# Minibinder mutations at the surface of a Toprim domain protein

The target was a Toprim domain-containing protein from Alphaproteobacteria. The site combined nonpolar helix surfaces, a neighboring strand and charged patches. The starting 63-residue minibinder met it mainly through a helix and the first of two strands. No binder described here was made or assayed; all structures and binding effects are predictions.

Target sequence: MADADRGPEGELRHRFIGLFDNDRAGRRALARACEFDRRLVPYQDVFLLQPVMPVALVQGVARLRADGIALNKGLEALDWEIEDLLSQRLLANFEQRFPDCVLDTHNVRGKYHREFTRQGKVELRKYALAHATVADVDDILRLVKALRSYFGLLHSDISI

Starting binder: SDDEDTVKLLINILFEIDEVISKYKPKGKPFFLLIRIRESRDKNGKRRLSIDIEVKPIDDDER

In silico complex, binder last:
Amino acid sequence: MADADRGPEGELRHRFIGLFDNDRAGRRALARACEFDRRLVPYQDVFLLQPVMPVALVQGVARLRADGIALNKGLEALDWEIEDLLSQRLLANFEQRFPDCVLDTHNVRGKYHREFTRQGKVELRKYALAHATVADVDDILRLVKALRSYFGLLHSDISI
Amino acid sequence: SDDEDTVKLLINILFEIDEVISKYKPKGKPFFLLIRIRESRDKNGKRRLSIDIEVKPIDDDER
């Protein structure tokens, strides 16, 4: 399933990857996927979100994987979900202004993971759209660049 | 500006992914995201980057 479609000239039109939240449910899902299909390689075909996202570089998948492991040493106990890809500054400011939107906050080595209510996610989206700057979306950009690298697309920058 | 448009696009991508994860994560089953990245330009010549996100559950043949 990692190589599903090709274009008219044999180029890869899109590729499936496994992307998982780094919480108990996501880690269990990744483990089950790898048990089901032993060809899947963690950090190559299936990925957990990570507190410190590696830089998308021309070095390729193997270096990106190795960097991710090294950068996250000591943070393995911290859950990390898609909302955590917004900057810690933006998330902390949101929590301060709208504390009822945040169910729980965990801290490991200065990195904060937050659980949001369902309505809190709606409010966070509005807040981020109204207040975020380029610095607040860097981890999202890194995710997009990593995905583009895995799909073999041209290395065009997303303009900022 | 292009920077503001890019920031808003990235935030919307994040929350589209979040919506998909939230729908499937409570079931505890693995899934793949089908992600297509498309580049186009609007009538003013500004770059537009769109991302389509679909879920492909990993089927469990054991059932």
């Amino acid at each position: 399933m990692a190589d599903a479609d090709r274009g008219p000239e044999g180029e890869l039109r899109h590729r499936f990857i496994g992307l998982f939240d780094n919480d108990r449910a996501g880690r269990r899902a990744l483990a089950r996927a790898c048990e089901f299909d032993r060809r899947l390689v963690p950090y190559q075909d299936v990925f957990l979100l990570q507190p410190v996202m590696p830089v998308a570089l021309v070095q390729g998948v193997a270096r990106l994987r190795a960097d991710g492991i090294a950068l996250n040493k000591g943070l393995e106990a911290l859950d990390w979900e898609i909302e955590d890809l917004l900057s810690q500054r933006l998330l902390a400011n949101f929590e301060q202004r709208f504390p009822d939107c945040v169910l729980d906050t965990h801290n490991v080595r200065g990195k904060y993971h937050r659980e949001f209510t369902r309505q809190g996610k709606v409010e966070l989206r509005k807040y981020a759209l109204a207040h975020a700057t380029v610095a607040d979306v860097d981890d999202i950009l890194r995710l997009v660049k990593a995905l583009r690298s895995y799909f073999g697309l041209l290395h065009s920058d997303i303009s900022i | 500006s292009d920077d503001e448009d890019t920031v808003k696009l990235l935030i919307n991508i994040l929350f589209e992914i979040d919506e998909v994860i939230s729908k499937y994560k409570p079931k505890g089953k693995p899934f793949f995201l089908l992600i297509r990245i498309r580049e186009s330009r609007d009538k003013n010549g500004k770059r537009r980057l769109s991302i389509d996100i679909e879920v492909k559950p990993i089927d469990d043949d054991e059932r």

Residues belong to the binder unless identified as the target's.

## The helix and first strand

With Asp18→Lys, Leu33→Phe and Ile35→Gly, the first candidate was predicted to hold the target about as firmly as the starting design, which remained the current lead. Lys18 formed salt bridges with target Asp21, Glu81 and Glu83, but faced like charge at target Lys121, formerly a partner. Phe33 added a backbone hydrogen bond to target Ile17, while Gly35 lost target Leu147. Gains and losses may have cancelled.

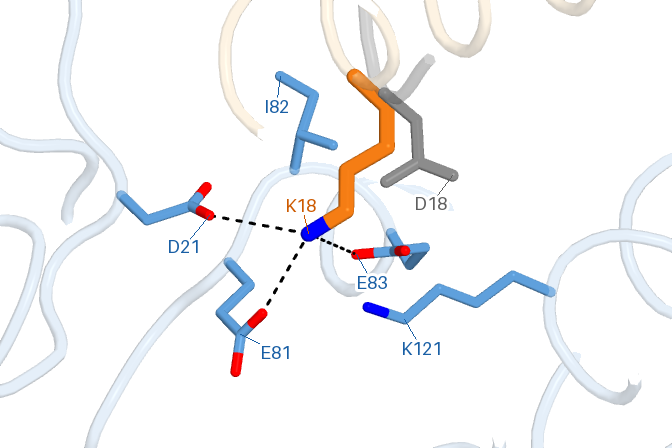
Asp18→Lys near target Asp21, Glu81, Glu83 and Lys121, with the old side chain gray, the new one orange and target residues blue. Throughout, dashed lines are the polar contacts of just the one model drawn; the discussion ignores those that don't recur across predictions.

Once Leu14→Ala, Phe32→Gln and Leu34→Asn were made, the predicted interaction was strengthened, and this candidate became the current lead. Ala14 retained only target Ile140 from a broader nonpolar patch, Gln32 lay against target Gly18 and Phe20, and Asn34 stayed on target Phe16. Leu33 and Ile35 gained backbone hydrogen bonds to target Leu19 and Ile17. Closer strand pairing may have outweighed the lost packing, although no mutation was isolated.

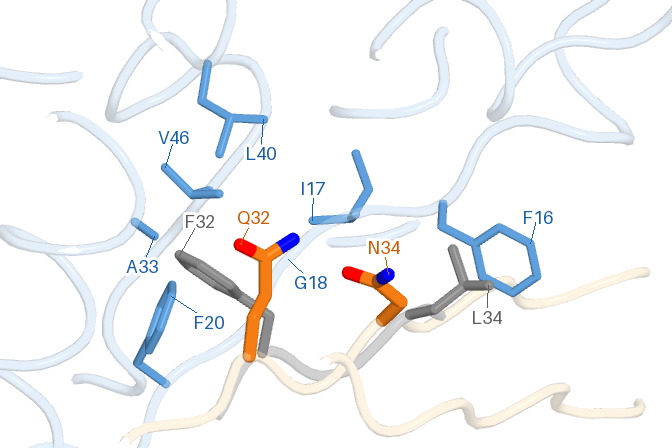
Phe32→Gln and Leu34→Asn near target Phe16, Gly18 and Phe20, with the old binder overlaid on the new pose.

## Polar contacts around the site

The Arg47→Lys, Asp60→Leu candidate looked like a step backward in predicted binding. Salt bridges from Arg47 to target Asp157 and from Asp60 to target Arg32 both disappeared. Lys47 kept the charge but found no stable partner, and Leu60 only grazed target Ala33, so lost charge pairing was a plausible cause.

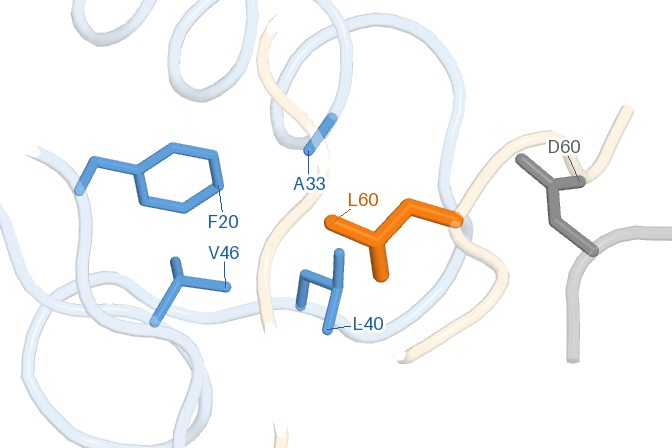
Asp60→Leu near target Ala33, with the old binder overlaid on the new pose.

For Phe15→Tyr, Glu16→Ala and Glu54→Pro, the computed verdict was a greatly impaired binder. The pose shifted. Tyr15 hydrogen-bonded to the backbone of target Arg125 but left target Leu86 and Leu124, a nonpolar setting that probably suited phenylalanine better. Ala16 lost the salt bridge to target Arg125. Position 54 had made little contact, but proline, lacking a backbone NH, may have disturbed the second strand.

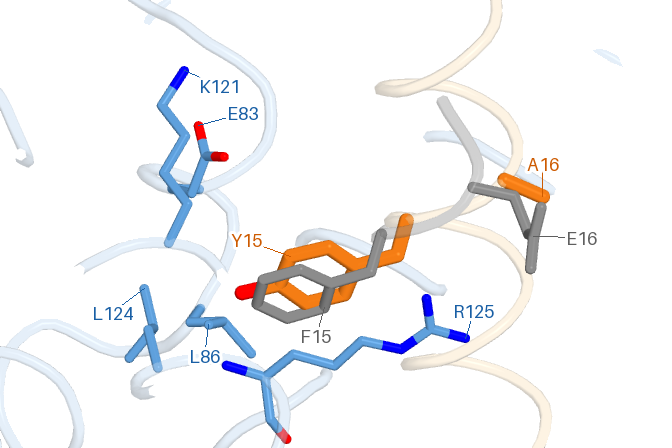
Phe15→Tyr and Glu16→Ala near target Leu86, Leu124 and Arg125.

## Strand pairing and the adjoining helix

The Pro30→Leu, Leu33→Ile candidate was expected to bind less avidly than the current lead. Leu30 only brushed target Ala29, where proline had rested, and Ile33 lost the backbone hydrogen bond to target Leu19. Either a more flexible loop or altered strand pairing could have contributed.

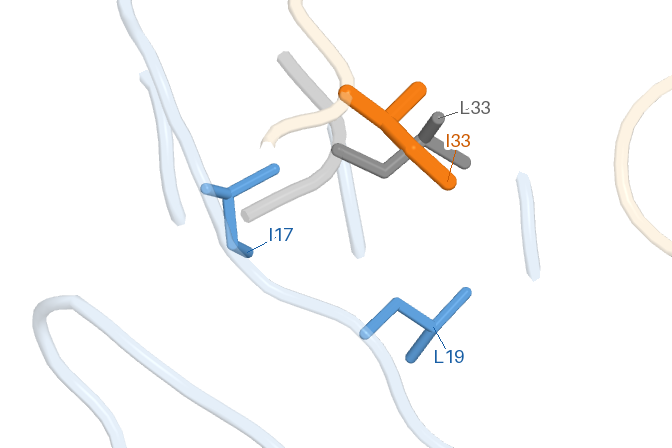
Leu33→Ile near target Ile17 and Leu19, with the old binder overlaid on the new pose.

Leu10→Phe with Arg36→Glu appeared to impair binding in the prediction. Phe10 remained among nonpolar residues, exchanging target Val137 for Ile158. Glu36 lost arginine's hydrogen bond to the backbone of target His14 and its contacts with target Phe16 and Phe151. The pose shifted, perhaps because of the bulkier ring or the shorter, oppositely charged side chain.

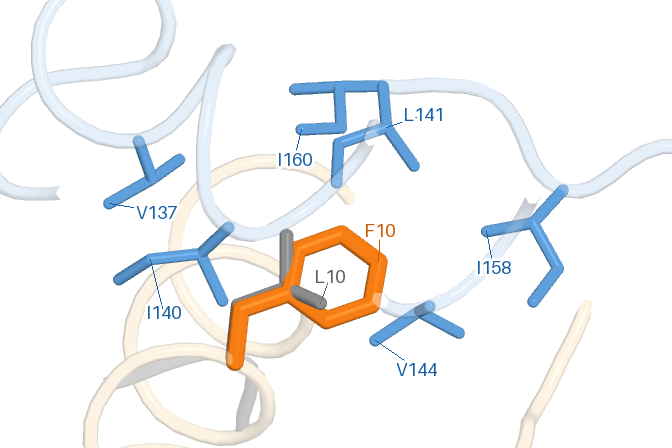
Leu10→Phe among target Val137, Ile140, Leu141, Val144 and Ile158.

With Lys8→Arg, Glu19→Asp and Glu39→Arg, the binder was predicted to hold the target far less firmly. Arg8 stayed against target Leu129, but Asp19 and Arg39 lost salt bridges to target Arg125 and Arg148, respectively, and the pose moved. Placing a positive charge near target Arg148 was a plausible liability.

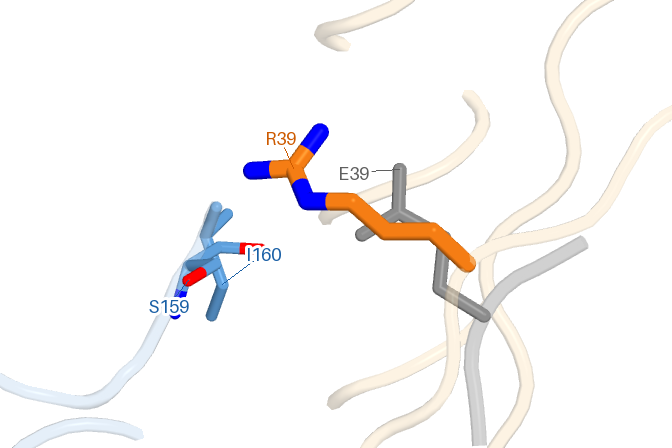
Glu39→Arg near target Ser159 and Ile160, with the old binder overlaid on the new pose.

Once Glu19→Asp and Gln32→Phe were made, the modelled interaction was strengthened, and this candidate became the current lead. Asp19 again gave up the bridge to target Arg125, so that bridge appeared dispensable. The restored Phe32 spread across target Met1, Phe16, Ile17, Gly18 and Leu40. This largely nonpolar surface probably suited an aromatic ring better than an amide, although the two mutations were not separated.

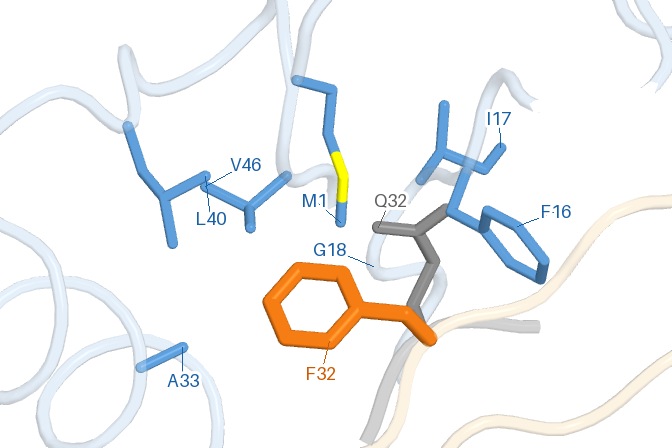
Gln32→Phe near target Met1, Phe16, Ile17, Gly18 and Leu40.

## Nonpolar contacts and the target's C-terminal region

The Ile21→Gln, Leu33→Ile, Glu39→Val candidate looked like a large step backward in predicted binding. Gln21 traded contacts with target Leu19 and Ile82 for a hydrogen bond to the backbone of the former. Ile33 preserved pairing with target Ile17, and Val39 rested on target Ile158, where glutamate had made little contact. Lost nonpolar packing at position 21 was one possible cause.

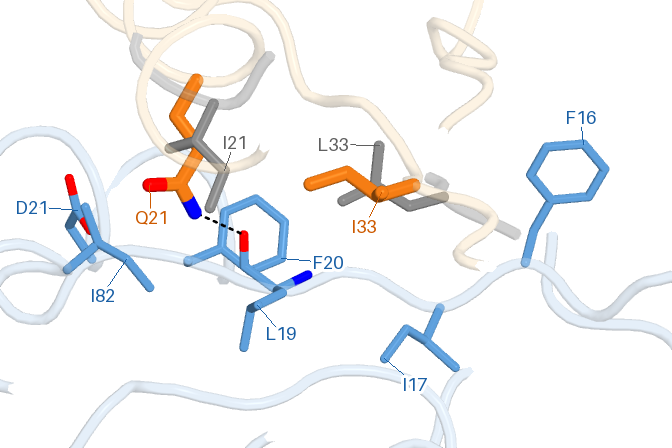
Leu33→Ile and Ile21→Gln near target Ile17, Leu19 and Ile82.

For Leu10→Arg, Arg38→Met and Ile58→Thr, the predicted verdict was a severely impaired binder. Arg10 reached target Asp138 with a salt bridge, but left target Val144 and brought charge into a nonpolar patch. Met38 lost salt bridges to target Glu9 and Glu11, and Thr58 lost target Phe36. Any of these could have contributed.

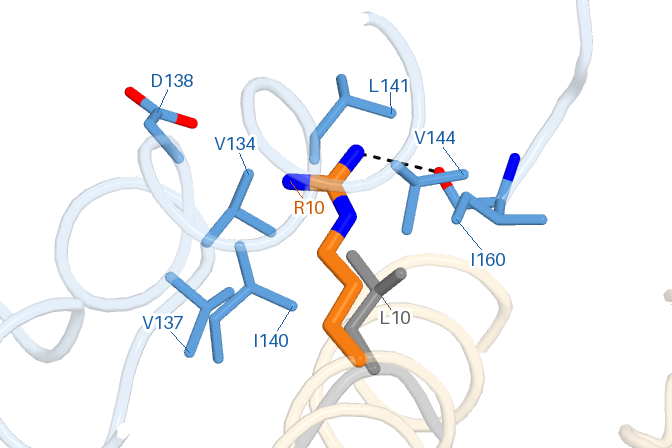
Leu10→Arg near target Val137, Asp138, Leu141 and Val144.

The Thr6→Asn, Arg47→Lys candidate was expected to bind far less avidly than the current lead. Asn6 stayed against target Ile160 and added a hydrogen bond to the backbone of target Ser159, while position 47 made only marginal contact before and after. Some packing was lost elsewhere, including Ile21 against target Ile82, but the local contacts did not explain the decline.

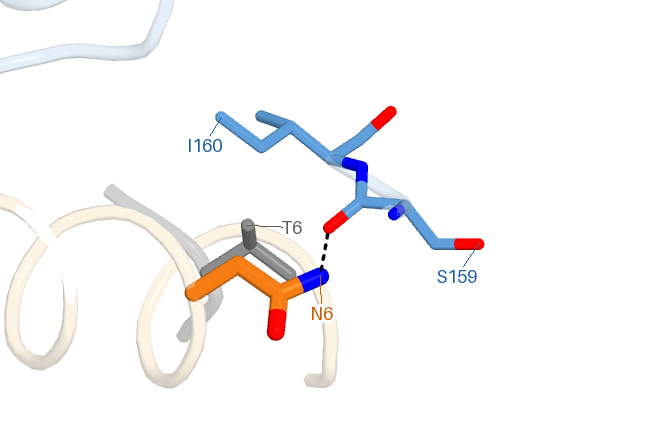
Thr6→Asn beside target Ser159 and Ile160.

Glu4→Arg with Ile35→Val appeared to impair modelled binding greatly. Arg4 gained a hydrogen bond to the backbone of target Ala132, and Val35 kept target Leu147 while adding Phe151. These gains left the result unexplained, although Asn34 did lose its hydrogen bond to the backbone of target Arg15.

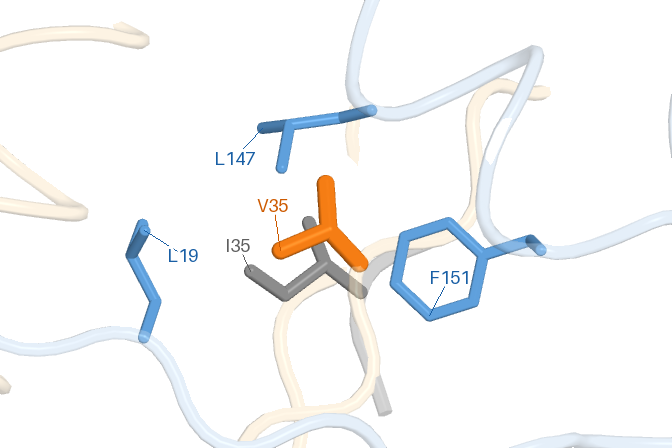
Ile35→Val near target Leu147 and Phe151.

With Leu10→Arg, Ile21→Met and Ile35→Val, the binder was predicted to hold the target much less firmly. Met21 extended its contacts to target Phe20 and Asp21, and Val35 retained target Leu147. Arg10 again left target Val144, this time without a salt bridge. Unpaired charge among nonpolar residues was probably costly, though Val35 had also appeared in a much weaker prediction.

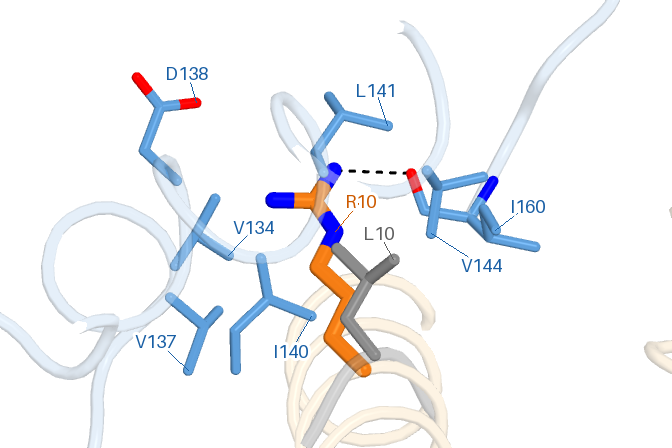
Leu10→Arg near target Val137, Ile140, Leu141 and Val144.

## Helix ends and loops

Once Asp3→Gly and Arg47→Trp were made, the predicted interaction was severely undermined. Gly3 lost most contact with target Ile160, and Trp47 found no stable partner. Ile21 also left target Leu19 and Ile82. Glycine may have loosened the helix, but the small local changes hardly accounted for the effect.

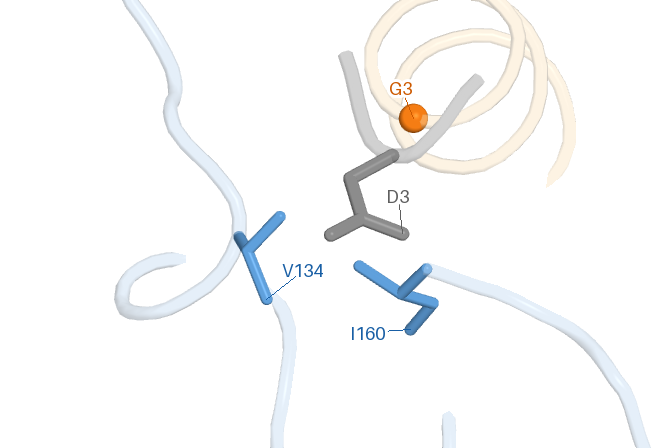
Asp3→Gly near target Val134 and Ile160.

The Lys25→Gln, Pro30→Gly, Ile37→Val candidate looked like a major setback in computed binding. Gln25 replaced salt bridges to target Asp21, Asp23 and Glu81 with hydrogen bonds to target Asp21 alone, probably a poor exchange at so acidic a patch. Gly30 left target Arg32 and Ala33, and the shorter Val37 lost target Val144 and Leu147.

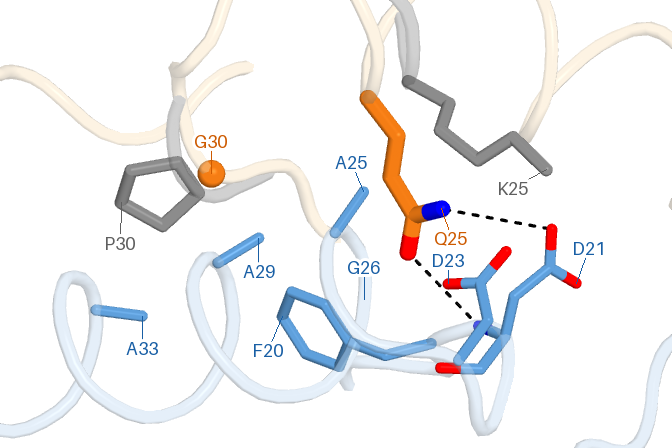
Lys25→Gln and Pro30→Gly near target Phe20, Asp21, Asp23 and Ala33.

For Leu33→Ile and Asp60→Leu, the predicted verdict was a much weaker binder. Ile33 kept its backbone bond to target Ile17 and added contact with target Leu19. Leu60 lay against target Arg32 and Phe36 but could not form aspartate's salt bridge to that arginine. The lost bridge was a plausible cause, although every candidate carrying Ile33 had also declined.

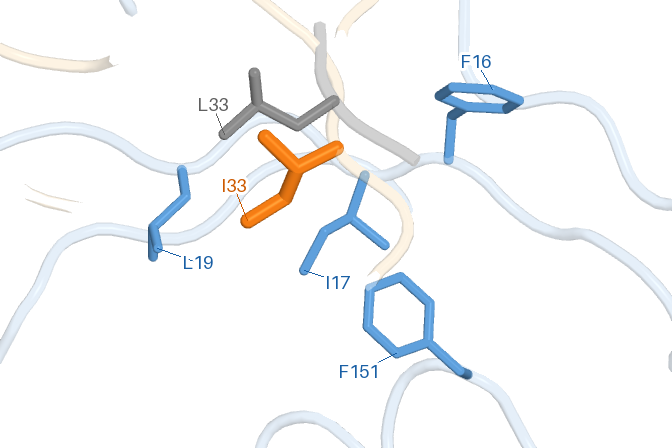
Leu33→Ile near target Ile17 and Leu19.

## What the target wants from a binder

The best design was the eighth candidate, which had a confidently modelled interface and far better predicted binding than the start. It carried Leu14→Ala, Glu19→Asp and Leu34→Asn, with position 32 returned to phenylalanine.

Final binder: SDDEDTVKLLINIAFEIDDVISKYKPKGKPFFLNIRIRESRDKNGKRRLSIDIEVKPIDDDER

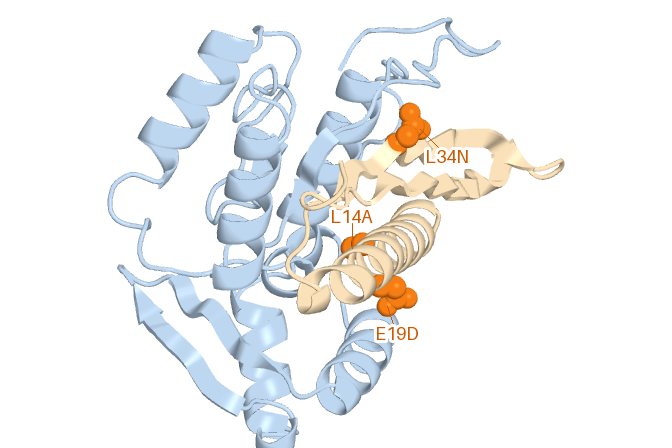
The final complex, with the target pale blue, the binder pale orange and side chains that differ from the start as orange spheres.

Because mutations came in groups, individual preferences remained inferences. The predictions favored a nonpolar helix face: Val7, Leu10, Ile11 and Phe15 against the target's helices, and Ile21 against target Leu19 and Ile82, with small alanine sufficient at position 14. Along the strand, they favored aromatic Phe32, Leu33 paired with the target backbone, Asn34 as a hydrogen-bond partner, and isoleucine at positions 35 and 37.

Around this core, the predictions favored complementary charges: Lys25 at target Asp21, Asp23 and Glu81, Arg38 at target Glu9 and Glu11, Glu16 at target Arg125, and Asp60 at target Arg32. They disfavored candidates that removed these pairs, placed arginine at position 10 or 39, or replaced Pro30 or Arg47. An added hydrogen bond or nonpolar contact was not by itself a reliable sign of better predicted binding.